Target, a DUF4375 domain-containing protein from Myxococcota (possibly a single domain of it): MGAVPEALVEAVVKDVSERLADPSYGQVAVGSFVAAQPHVARFLSAQGGALGGEGVVHAAFHGELIREALERHLGGPPKVASFRDLDATAGDGAMKRFAAEQPALASYLDSNVDDEALRELVAHVALAI

Starting minibinder, 63 residues: MDLYVYALIHLVAAGLISKEEMLEIVRGMGDEELVREAEEAYERVKREGFEEFLREERRRARQ

Modelled complex:
């Protein structure tokens, strides 16, 4: 799949930032992510004990931004990750592995997600897509 | 609506978790108000259908 260019990531971030003026965008983003990545969404829904509900929602939101960037880069939707794909990308160092494959998207996470556990979770998910 | 509950109701509608699984997850959060919200959301989906539920939620969010 090749690395998503920095300019493309910046364009997606700009578009998402503009959409946030609409108070319904959080629901739109979550709904889109669940529809596009149902197994990842199921996996994330189980993380509420560790991250709180707000953390799970933030993970889904960042996941949807990344999914959109990947879709634009590929010219079509990224694969629907299976639970096996999630298992295969699990483990320590998800951000390091993600940065090696997707430096611009990893830089986005580094700049926009302060919580290390949340950042690692989003990287884990992003590697599976 | 709480966005975590909103995500869970999407998973219920897709058949990926049951009503009971959704409620157990929400109970684990320790907020009884969210449990009531999840129960009401499920009943609204059952009564009106998922597409009408989504239209109503979008309308509420924009108010």
């Amino acid at each position: 799949m090749g690395a998503v260019p920095e300019a493309l990531v910046e364009a997606v971030v700009k578009d998402v930032s503009e959409r946030l003026a609409d108070p319904s965008y959080g629901q739109v983003a979550v709904g889109s992510f669940v529809a596009a990545q149902p197994h990842v969404a199921r996996f994330l829904s189980a993380q509420g004990g560790a991250l709180g509900g707000e953390g799970v929602v933030h993970a889904a939101f960042h996941g949807e931004l990344i999914r959109e960037a990947l879709e634009r880069h590929l010219g079509g939707p990224p694969k629907v990750a299976s639970f096996r794909d999630l298992d295969a990308t699990a483990g320590d160092g998800a951000m390091k592995r993600f940065a090696a494959e997707q430096p611009a998207l990893a830089s986005y996470l580094d700049s926009n997600v302060d919580d290390e556990a949340l950042r690692e979770l989003v990287a884990h998910v992003a590697l599976a897509i | 609506m709480d966005l975590y509950v909103y995500a869970l109701i999407h998973l219920v509608a897709a058949g990926l978790i049951s009503k009971e699984e959704m409620l157990e997850i929400v109970r684990g959060m320790g907020d009884e108000e969210l449990v009531r919200e999840a129960e009401e959301a499920y009943e609204r989906v059952k009564r009106e259908g998922f597409e009408e539920f989504l239209r109503e939620e979008r309308r509420r969010a924009r108010q």

The site was a mostly helical surface between target Asp22 and Ala60. Glycines, alanines and valines provided shallow nonpolar patches, interspersed with polar residues such as Gln27, Arg42 and Ser45. Binder helix 1 lay against this surface, helix 2 reached target Arg42, and helix 4 met the stretch from target Asp22 to Val28.

Nothing here was made or measured: all structures and binding effects were computed. Each variant was built from and compared with the best design up to that point, called the reference. Substitutions always refer to the binder.

## Variant 1: positions 8 and 62

In predicted binding, the p.Leu8Ala + p.Arg62Met variant was severely impaired. Leu8 in helix 1 had only grazed target Ser45, while Arg62 in helix 4 had formed a salt bridge with target Asp22. Neutral methionine cannot keep that charge pairing, and alanine removes nonpolar bulk. The variant could not be placed reliably on the target, and either change may have been responsible.

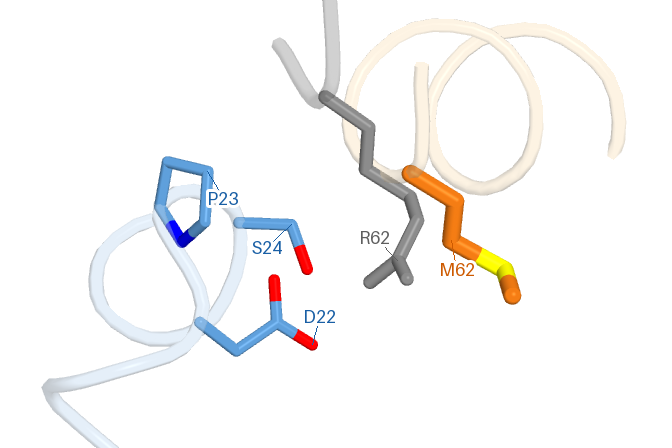
Close-up of p.Arg62Met, with the old side chain in gray, the new one in orange, and target Asp22, Pro23 and Ser24 in blue. Dashes in these pictures mark polar contacts in a single prediction; the description keeps to bonds found in a majority of the models.

## Variant 2: positions 57 and 61

Against the reference, p.Glu57Gln + p.Ala61Gln was predicted to give a poorer binder. In helix 4, Glu57 had brushed target Gln27 and Ala61 had rested on target Ser24. Gln57 now hydrogen-bonded to the target's Val28 backbone and touched its Gly31, while Gln61 bonded to target Ser32. Binder Arg60 and Met29 also gained contacts, but the Arg62 salt bridge and some packing by Tyr4 and Tyr6 disappeared. The new bonds apparently did not repay the rearrangement.

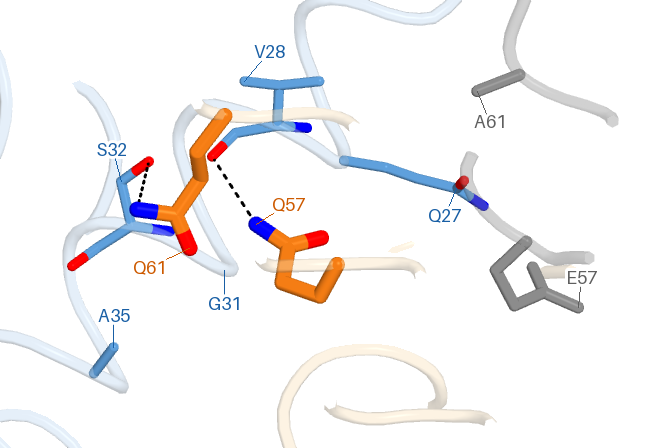
p.Glu57Gln + p.Ala61Gln with target Gln27, Val28, Gly31 and Ser32, the old binder laid onto the new pose.

## Variant 3: positions 4 and 61

For p.Tyr4Leu + p.Ala61Arg, the predicted call was greatly reduced binding. Tyr4 in helix 1 had hydrogen-bonded to the target's Ser45 backbone and lain against its Gly48, Gly53 and Val56. Leucine lacks the hydroxyl for that bond, and arginine put a long, charged chain where Ala61 had met target Ser24. No dependable complex emerged to show which mattered.

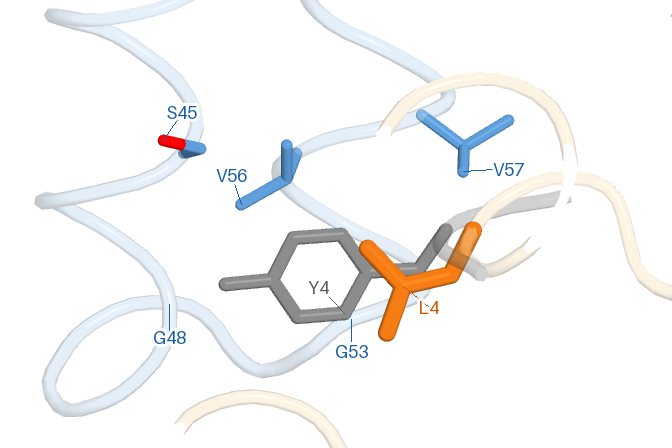
p.Tyr4Leu with target Ser45, Gly48, Gly53 and Val56.

## Variant 4: position 25

The substitution p.Ile25Thr likely disfavored complex formation, by a large predicted margin. Both side chains made only glancing contact with target Ser45 from helix 2. Elsewhere, binder Ala61 moved from target Ser24 to Ser32, binder Arg60 reached target Val28, Arg62 lost its salt bridge, and Tyr4 left target Gly48. The smaller, more polar threonine may have disturbed packing between the binder's helices.

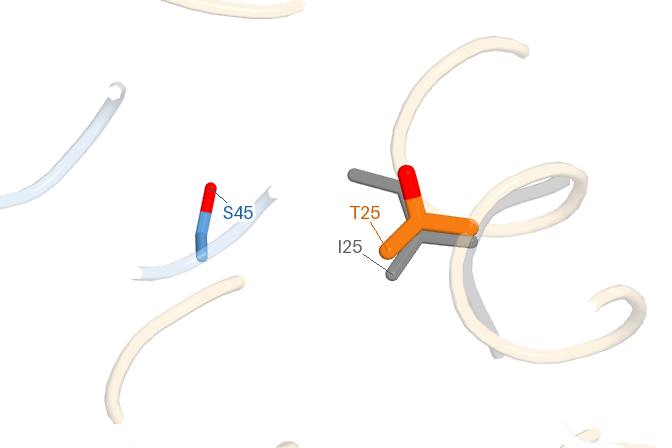
p.Ile25Thr beside target Ser45.

## Variant 5: positions 6 and 61

Binding-wise, the p.Tyr6Ala + p.Ala61Arg variant was modelled as heavily impaired. The Tyr6 ring in helix 1 had covered target Gln27 and Val30, an area too broad for alanine's methyl group. Arginine again replaced the small residue facing target Ser24. With no trustworthy bound structure, lost packing could not be separated from possible crowding.

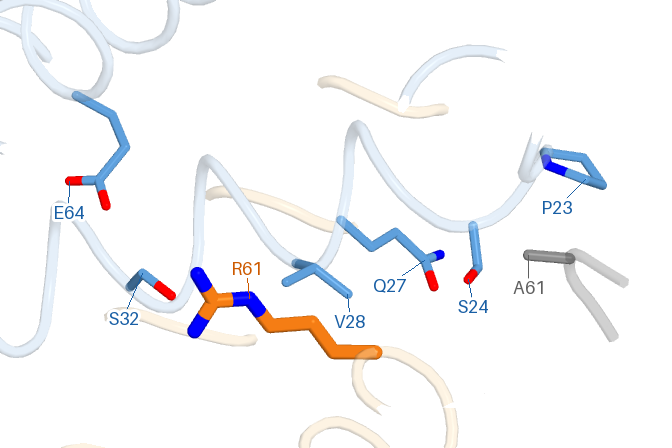
p.Ala61Arg with target Ser24, Gln27, Val28 and Ser32, the variant laid onto the earlier design's pose.

## Variant 6: positions 10 and 21

Relative to the reference, p.His10Ile + p.Glu21Trp was predicted to leave a much poorer binder. His10 in helix 1 had sat against target Gly31 and Val34, and Glu21 in helix 2 had paired with target Arg42. The new binding mode was uncertain. Branched isoleucine may fit over a glycine less well than a flat ring, and tryptophan offers arginine no countercharge.

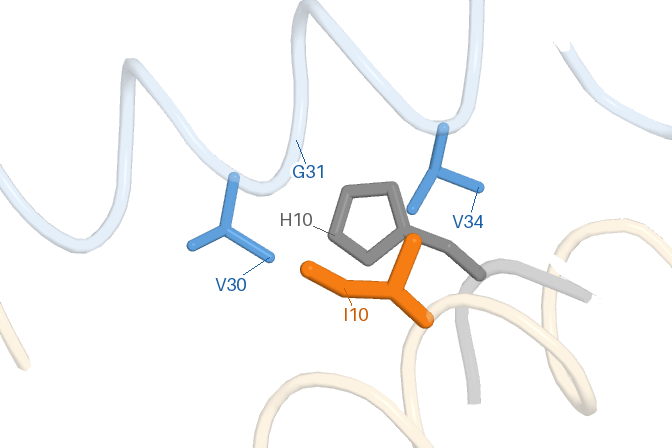
p.His10Ile with target Val30, Gly31 and Val34.

## Variant 7: position 14

Next came p.Ala14Arg, and the prediction was enhanced binding. Ala14 in helix 1 had made no lasting contact, whereas Arg14 reached target Ala35. No salt bridge appeared, so the gain plausibly came from arginine's length, which lets it lie against a small nonpolar residue. This variant became the reference.

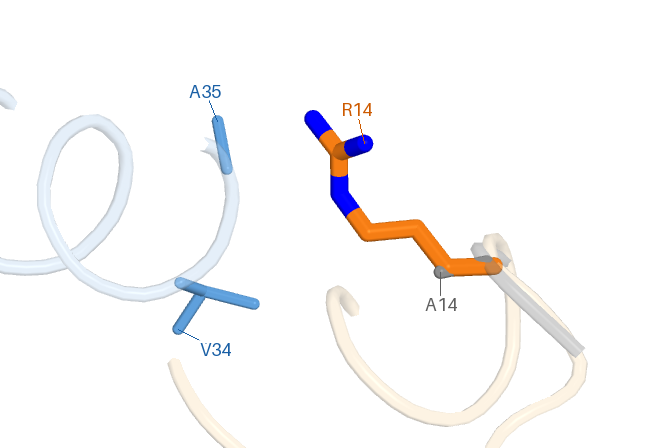
p.Ala14Arg with target Val34 and Ala35.

## Variant 8: positions 4 and 6

The pair p.Tyr4Leu + p.Tyr6Phe was expected to strongly disfavor complex formation. Binder Tyr4 had bonded to the target's Ser45 backbone and contacted its Gly48, Gly53 and Val56, while Tyr6 had covered target Gln27 and Val30. Removing both hydroxyls and one ring, with nothing added in compensation, may have loosened helix 1, although the complex was too uncertain to confirm this.

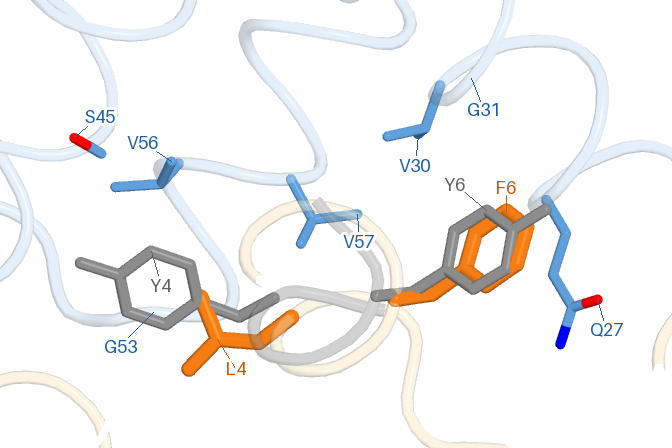
p.Tyr4Leu + p.Tyr6Phe with target Gln27, Val30, Ser45, Gly53 and Val56.

## Variant 9: positions 1 and 4

The p.Met1Asn + p.Tyr4Ala variant was badly impaired in computed binding. It had no well-defined position on the target. Met1, in the N-terminal loop, had only skimmed target Gln27, so losing the Tyr4 contacts with target Ser45, Gly48, Gly53 and Val56 seemed the likelier cause. Neither substitution was tried alone.

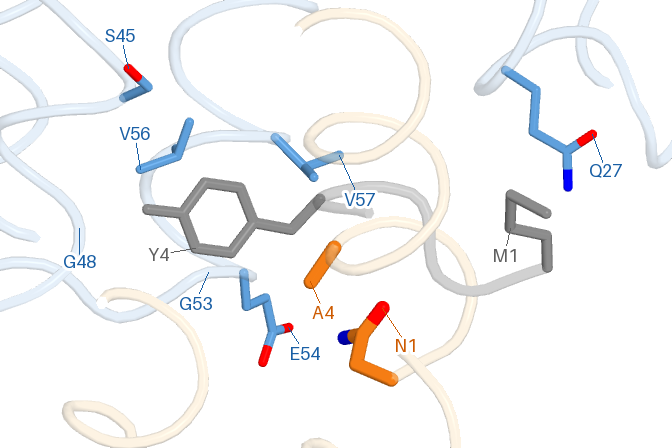
p.Met1Asn + p.Tyr4Ala with target Gln27, Ser45, Gly48, Gly53 and Val56.

## Variant 10: positions 21 and 62

Compared with the reference, p.Glu21Ile + p.Arg62Pro was predicted to make a far weaker binder. Glu21 had formed a salt bridge with target Arg42, and Arg62 had engaged target Asp22 and Ser24. Neither replacement is charged, and proline can also disrupt a helix. No reliable placement was found, consistent with a role for these charge pairs in orienting the binder.

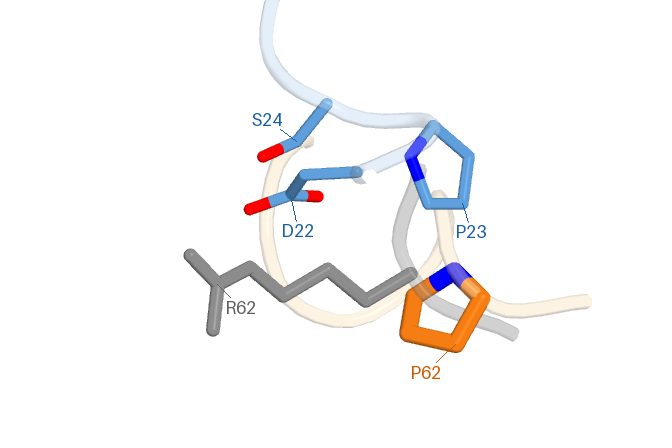
p.Arg62Pro with target Asp22, Pro23 and Ser24, the variant laid onto the earlier design's pose.

## Variant 11: position 5

For p.Val5Ile, the predicted call was reduced binding. Neither valine nor the slightly larger isoleucine made steady contact with the target from this helix 1 position, so the contacts did not explain the loss.

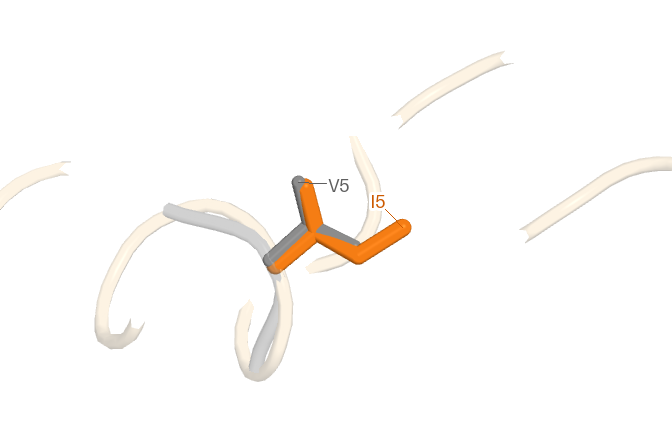
p.Val5Ile, with no target residue close enough to draw.

## Variant 12: positions 8 and 57

As modelled, p.Leu8Phe + p.Glu57Arg strongly disfavored complex formation. Leu8 and Glu57 had been marginal contacts, near target Ser45 and Gln27 respectively, and the variant gave no credible bound structure. Such light contacts explained little, though a bulky ring or a reversed charge might have strained the binder itself.

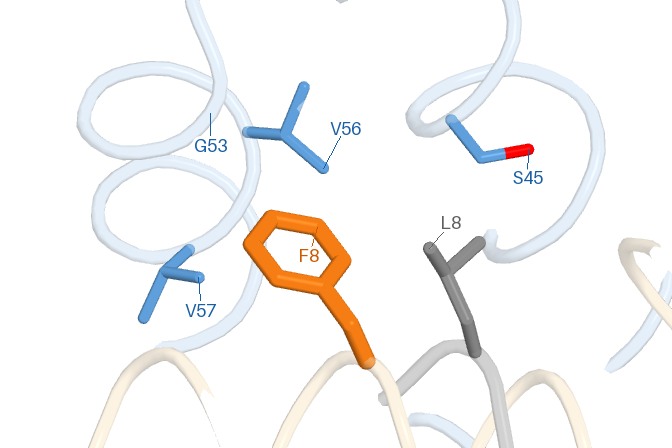
p.Leu8Phe with target Ser45, Gly53, Val56 and Val57.

## Variant 13: position 29

In predicted binding, the p.Met29Glu variant was improved. Met29 in helix 2 had lacked a steady partner, but Glu29 hydrogen-bonded to the backbone of target Gly53, and binder Tyr4 gained contact with target Val57. Glycine leaves its backbone accessible, which probably suited a carboxylate acceptor. The substitution joined p.Ala14Arg in the reference.

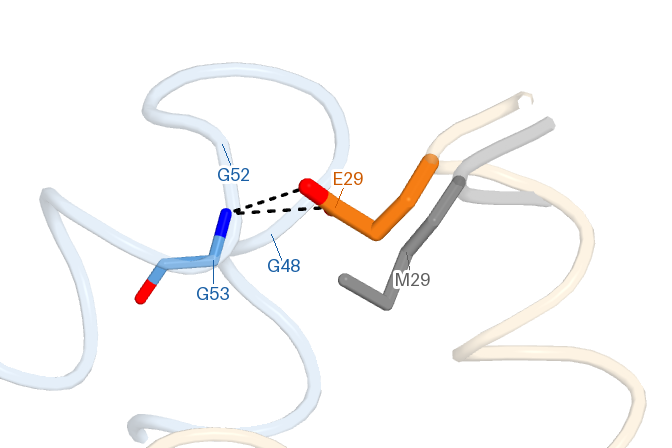
p.Met29Glu with target Gly48, Gly52 and Gly53.

## Variant 14: positions 4, 7 and 16

Against the reference, p.Tyr4Leu + p.Ala7Leu + p.Leu16Glu was predicted to give a better binder. Leu4 stayed against target Gly53 and Val56 but gave up Val57 and the Ser45 backbone bond. One helical turn along, Leu7 settled onto target Val30, which alanine had scarcely reached. In the loop, Glu16 kept the contact with target Pro38 and the backbone bond to Arg42, adding packing against Arg42 and a hydrogen bond to His39. Binder Ile25 also closed in on target Ser45.

All three substitutions were carried forward. Since p.Tyr4Leu had appeared in two heavily impaired variants, its new partners may have compensated for the smaller side chain, but no single contribution was isolated.

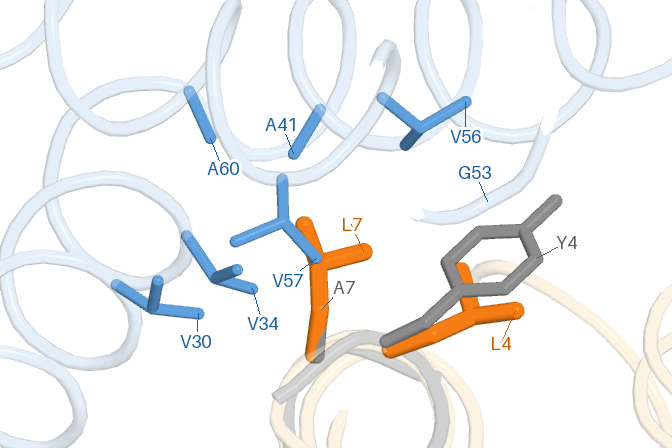
p.Tyr4Leu + p.Ala7Leu with target Val30, Val34, Gly53 and Val56.

## Variant 15: positions 50 and 54

With p.Phe50Leu + p.Leu54Ala, the prediction was enhanced binding. Neither helix 4 position had a steady target contact before or after. Farther along, binder Arg58 gained packing against target Ser24 and a backbone hydrogen bond with Gln27, and the salt bridge from Arg62 to target Asp22 was regained. Smaller side chains may have let helix 4 seat more favorably. Both entered the reference.

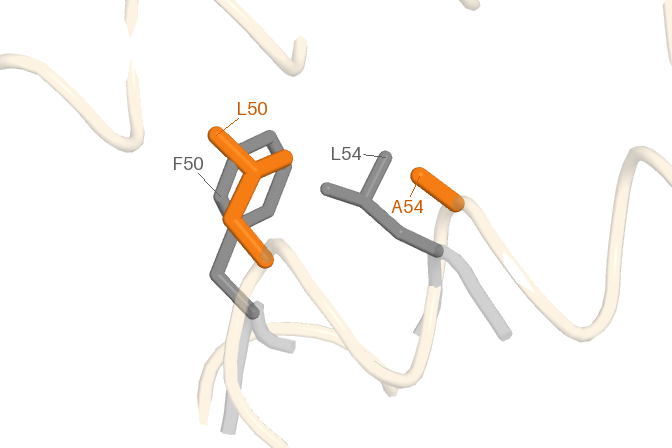
p.Phe50Leu + p.Leu54Ala, with no target residue near enough to draw.

## Variant 16: position 16

The substitution p.Glu16Ile was expected to leave complex formation essentially unaffected. Isoleucine still lay against target Pro38 and Arg42 but lost the hydrogen bonds to His39 and Arg42. Packing may therefore have mattered more here, or easier burial of a nonpolar group may have offset the lost bonds. The reference kept Glu16.

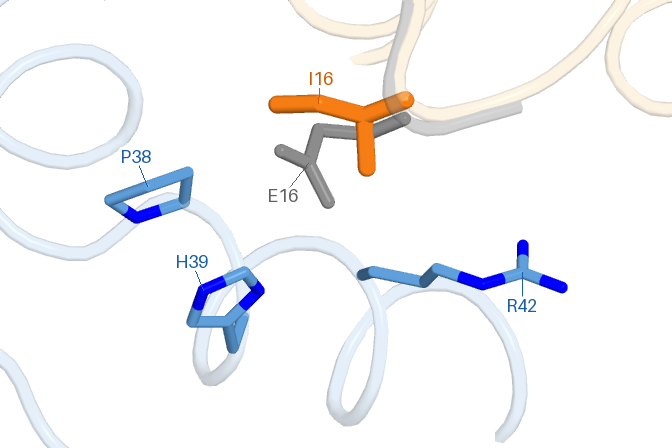
p.Glu16Ile with target Pro38, His39 and Arg42.

## Variant 17: positions 3, 16 and 21

Binding-wise, the p.Leu3Phe + p.Glu16Arg + p.Glu21Arg variant was computed to be severely impaired. Leu3 in helix 1 had fitted against target Gly26, Gln27 and Val57, and both glutamates had contacted target Arg42. Arginines there could repel Arg42, and phenylalanine might crowd the space leucine had filled. The complex was too poorly defined to distinguish these explanations.

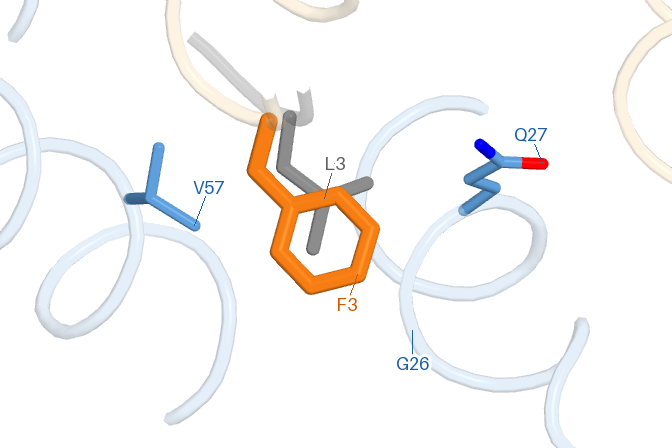
p.Leu3Phe with target Gly26, Gln27 and Val57.

## Variant 18: position 8

Set against the reference, p.Leu8Asn was predicted to leave binding about the same. Asparagine turned a faint contact with target Ser45 into a hydrogen bond, while binder Ile25 lost its packing against that serine. The effects may have cancelled, and Leu8 was retained.

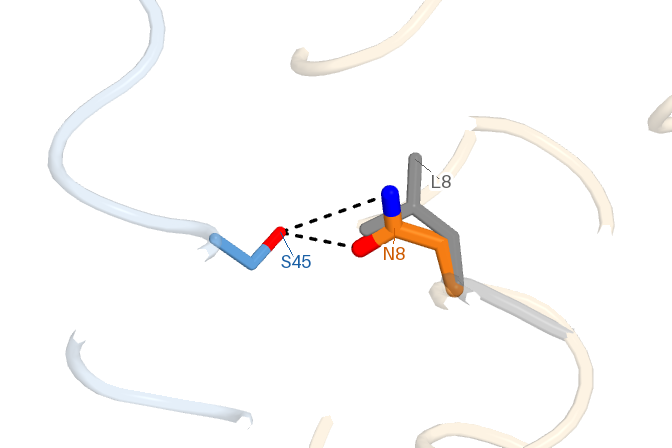
p.Leu8Asn beside target Ser45.

## Variant 19: positions 4, 11 and 16

For p.Leu4His + p.Leu11Tyr + p.Glu16Gln, the predicted call was sharply reduced binding. His4 kept leucine's contacts and restored the bond to the target's Ser45 backbone. Tyr11 in helix 1 retained target Val34, Ala41 and Arg42, reached Pro38, and bonded to the Pro38 and Arg42 backbones. Binder Leu7 and Leu8 also met target Ser45.

However, Gln16 kept only its backbone bond to target Arg42. Binder His10 left target Gly31, Arg14 left target Ala35, and the Glu21 salt bridge broke. The larger tyrosine may have displaced its neighbors, though it was not tried alone. The reference stayed as it was.

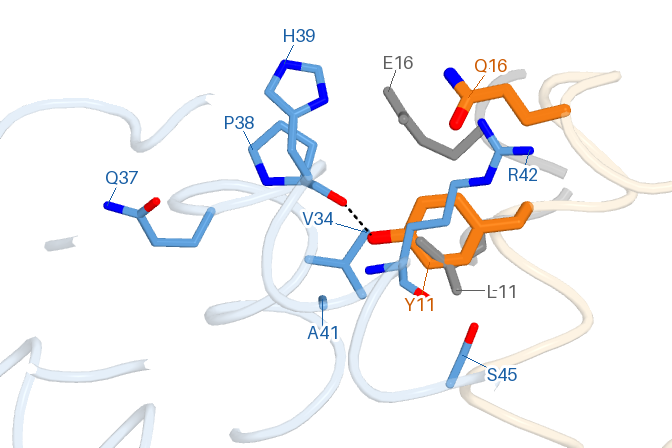
p.Leu11Tyr + p.Glu16Gln with target Val34, Pro38, His39, Ala41 and Arg42.

## Final design

The best design overall was variant 15: MDLLVYLLIHLVARGEISKEEMLEIVRGEGDEELVREAEEAYERVKREGLEEFAREERRRARQ

It carried p.Tyr4Leu + p.Ala7Leu + p.Ala14Arg + p.Leu16Glu + p.Met29Glu + p.Phe50Leu + p.Leu54Ala. Its interface was modelled with confidence, and it was predicted to bind far better than the starting design.

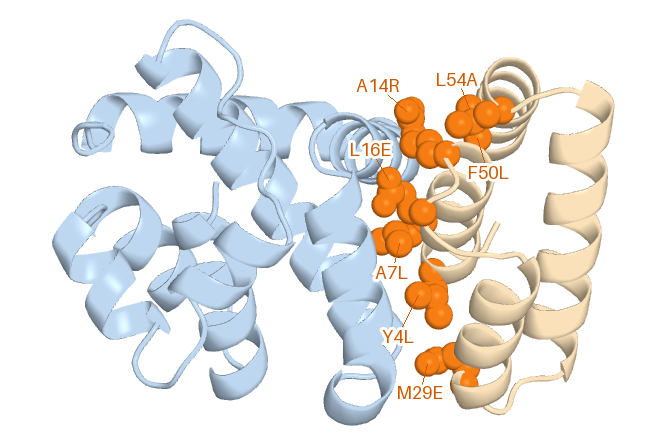
The final complex, with the target in pale blue, the binder in pale orange, and side chains that differ from the start as orange spheres.

## What the predictions favored

Binder helix 1 carried the core of the interface. The favored design set leucines at 3, 4, 7 and 11 against the target's glycine- and valine-rich surface, the rings of Tyr6 and His10 over target Val30 and Gly31, and a long side chain at 14 against target Ala35. Leucine at 4 was favored only in the company of Leu7 and Glu16.

Around that core, the predictions favored an acid at 21 for target Arg42, a base at 62 for target Asp22, and a hydrogen-bond acceptor at 29 for the target's Gly53 backbone. Position 16 accepted glutamate or isoleucine, and position 8 leucine or asparagine. Residues with little direct contact mattered too: Val5 and Ile25 were better kept, while shrinking 50 and 54 together helped.

The predictions disfavored combinations that removed or reversed the salt-bridge charges, cut 4 or 6 down to alanine, or enlarged Ala61. They also disfavored new hydrogen bonds that came at the expense of both established packing and a salt bridge.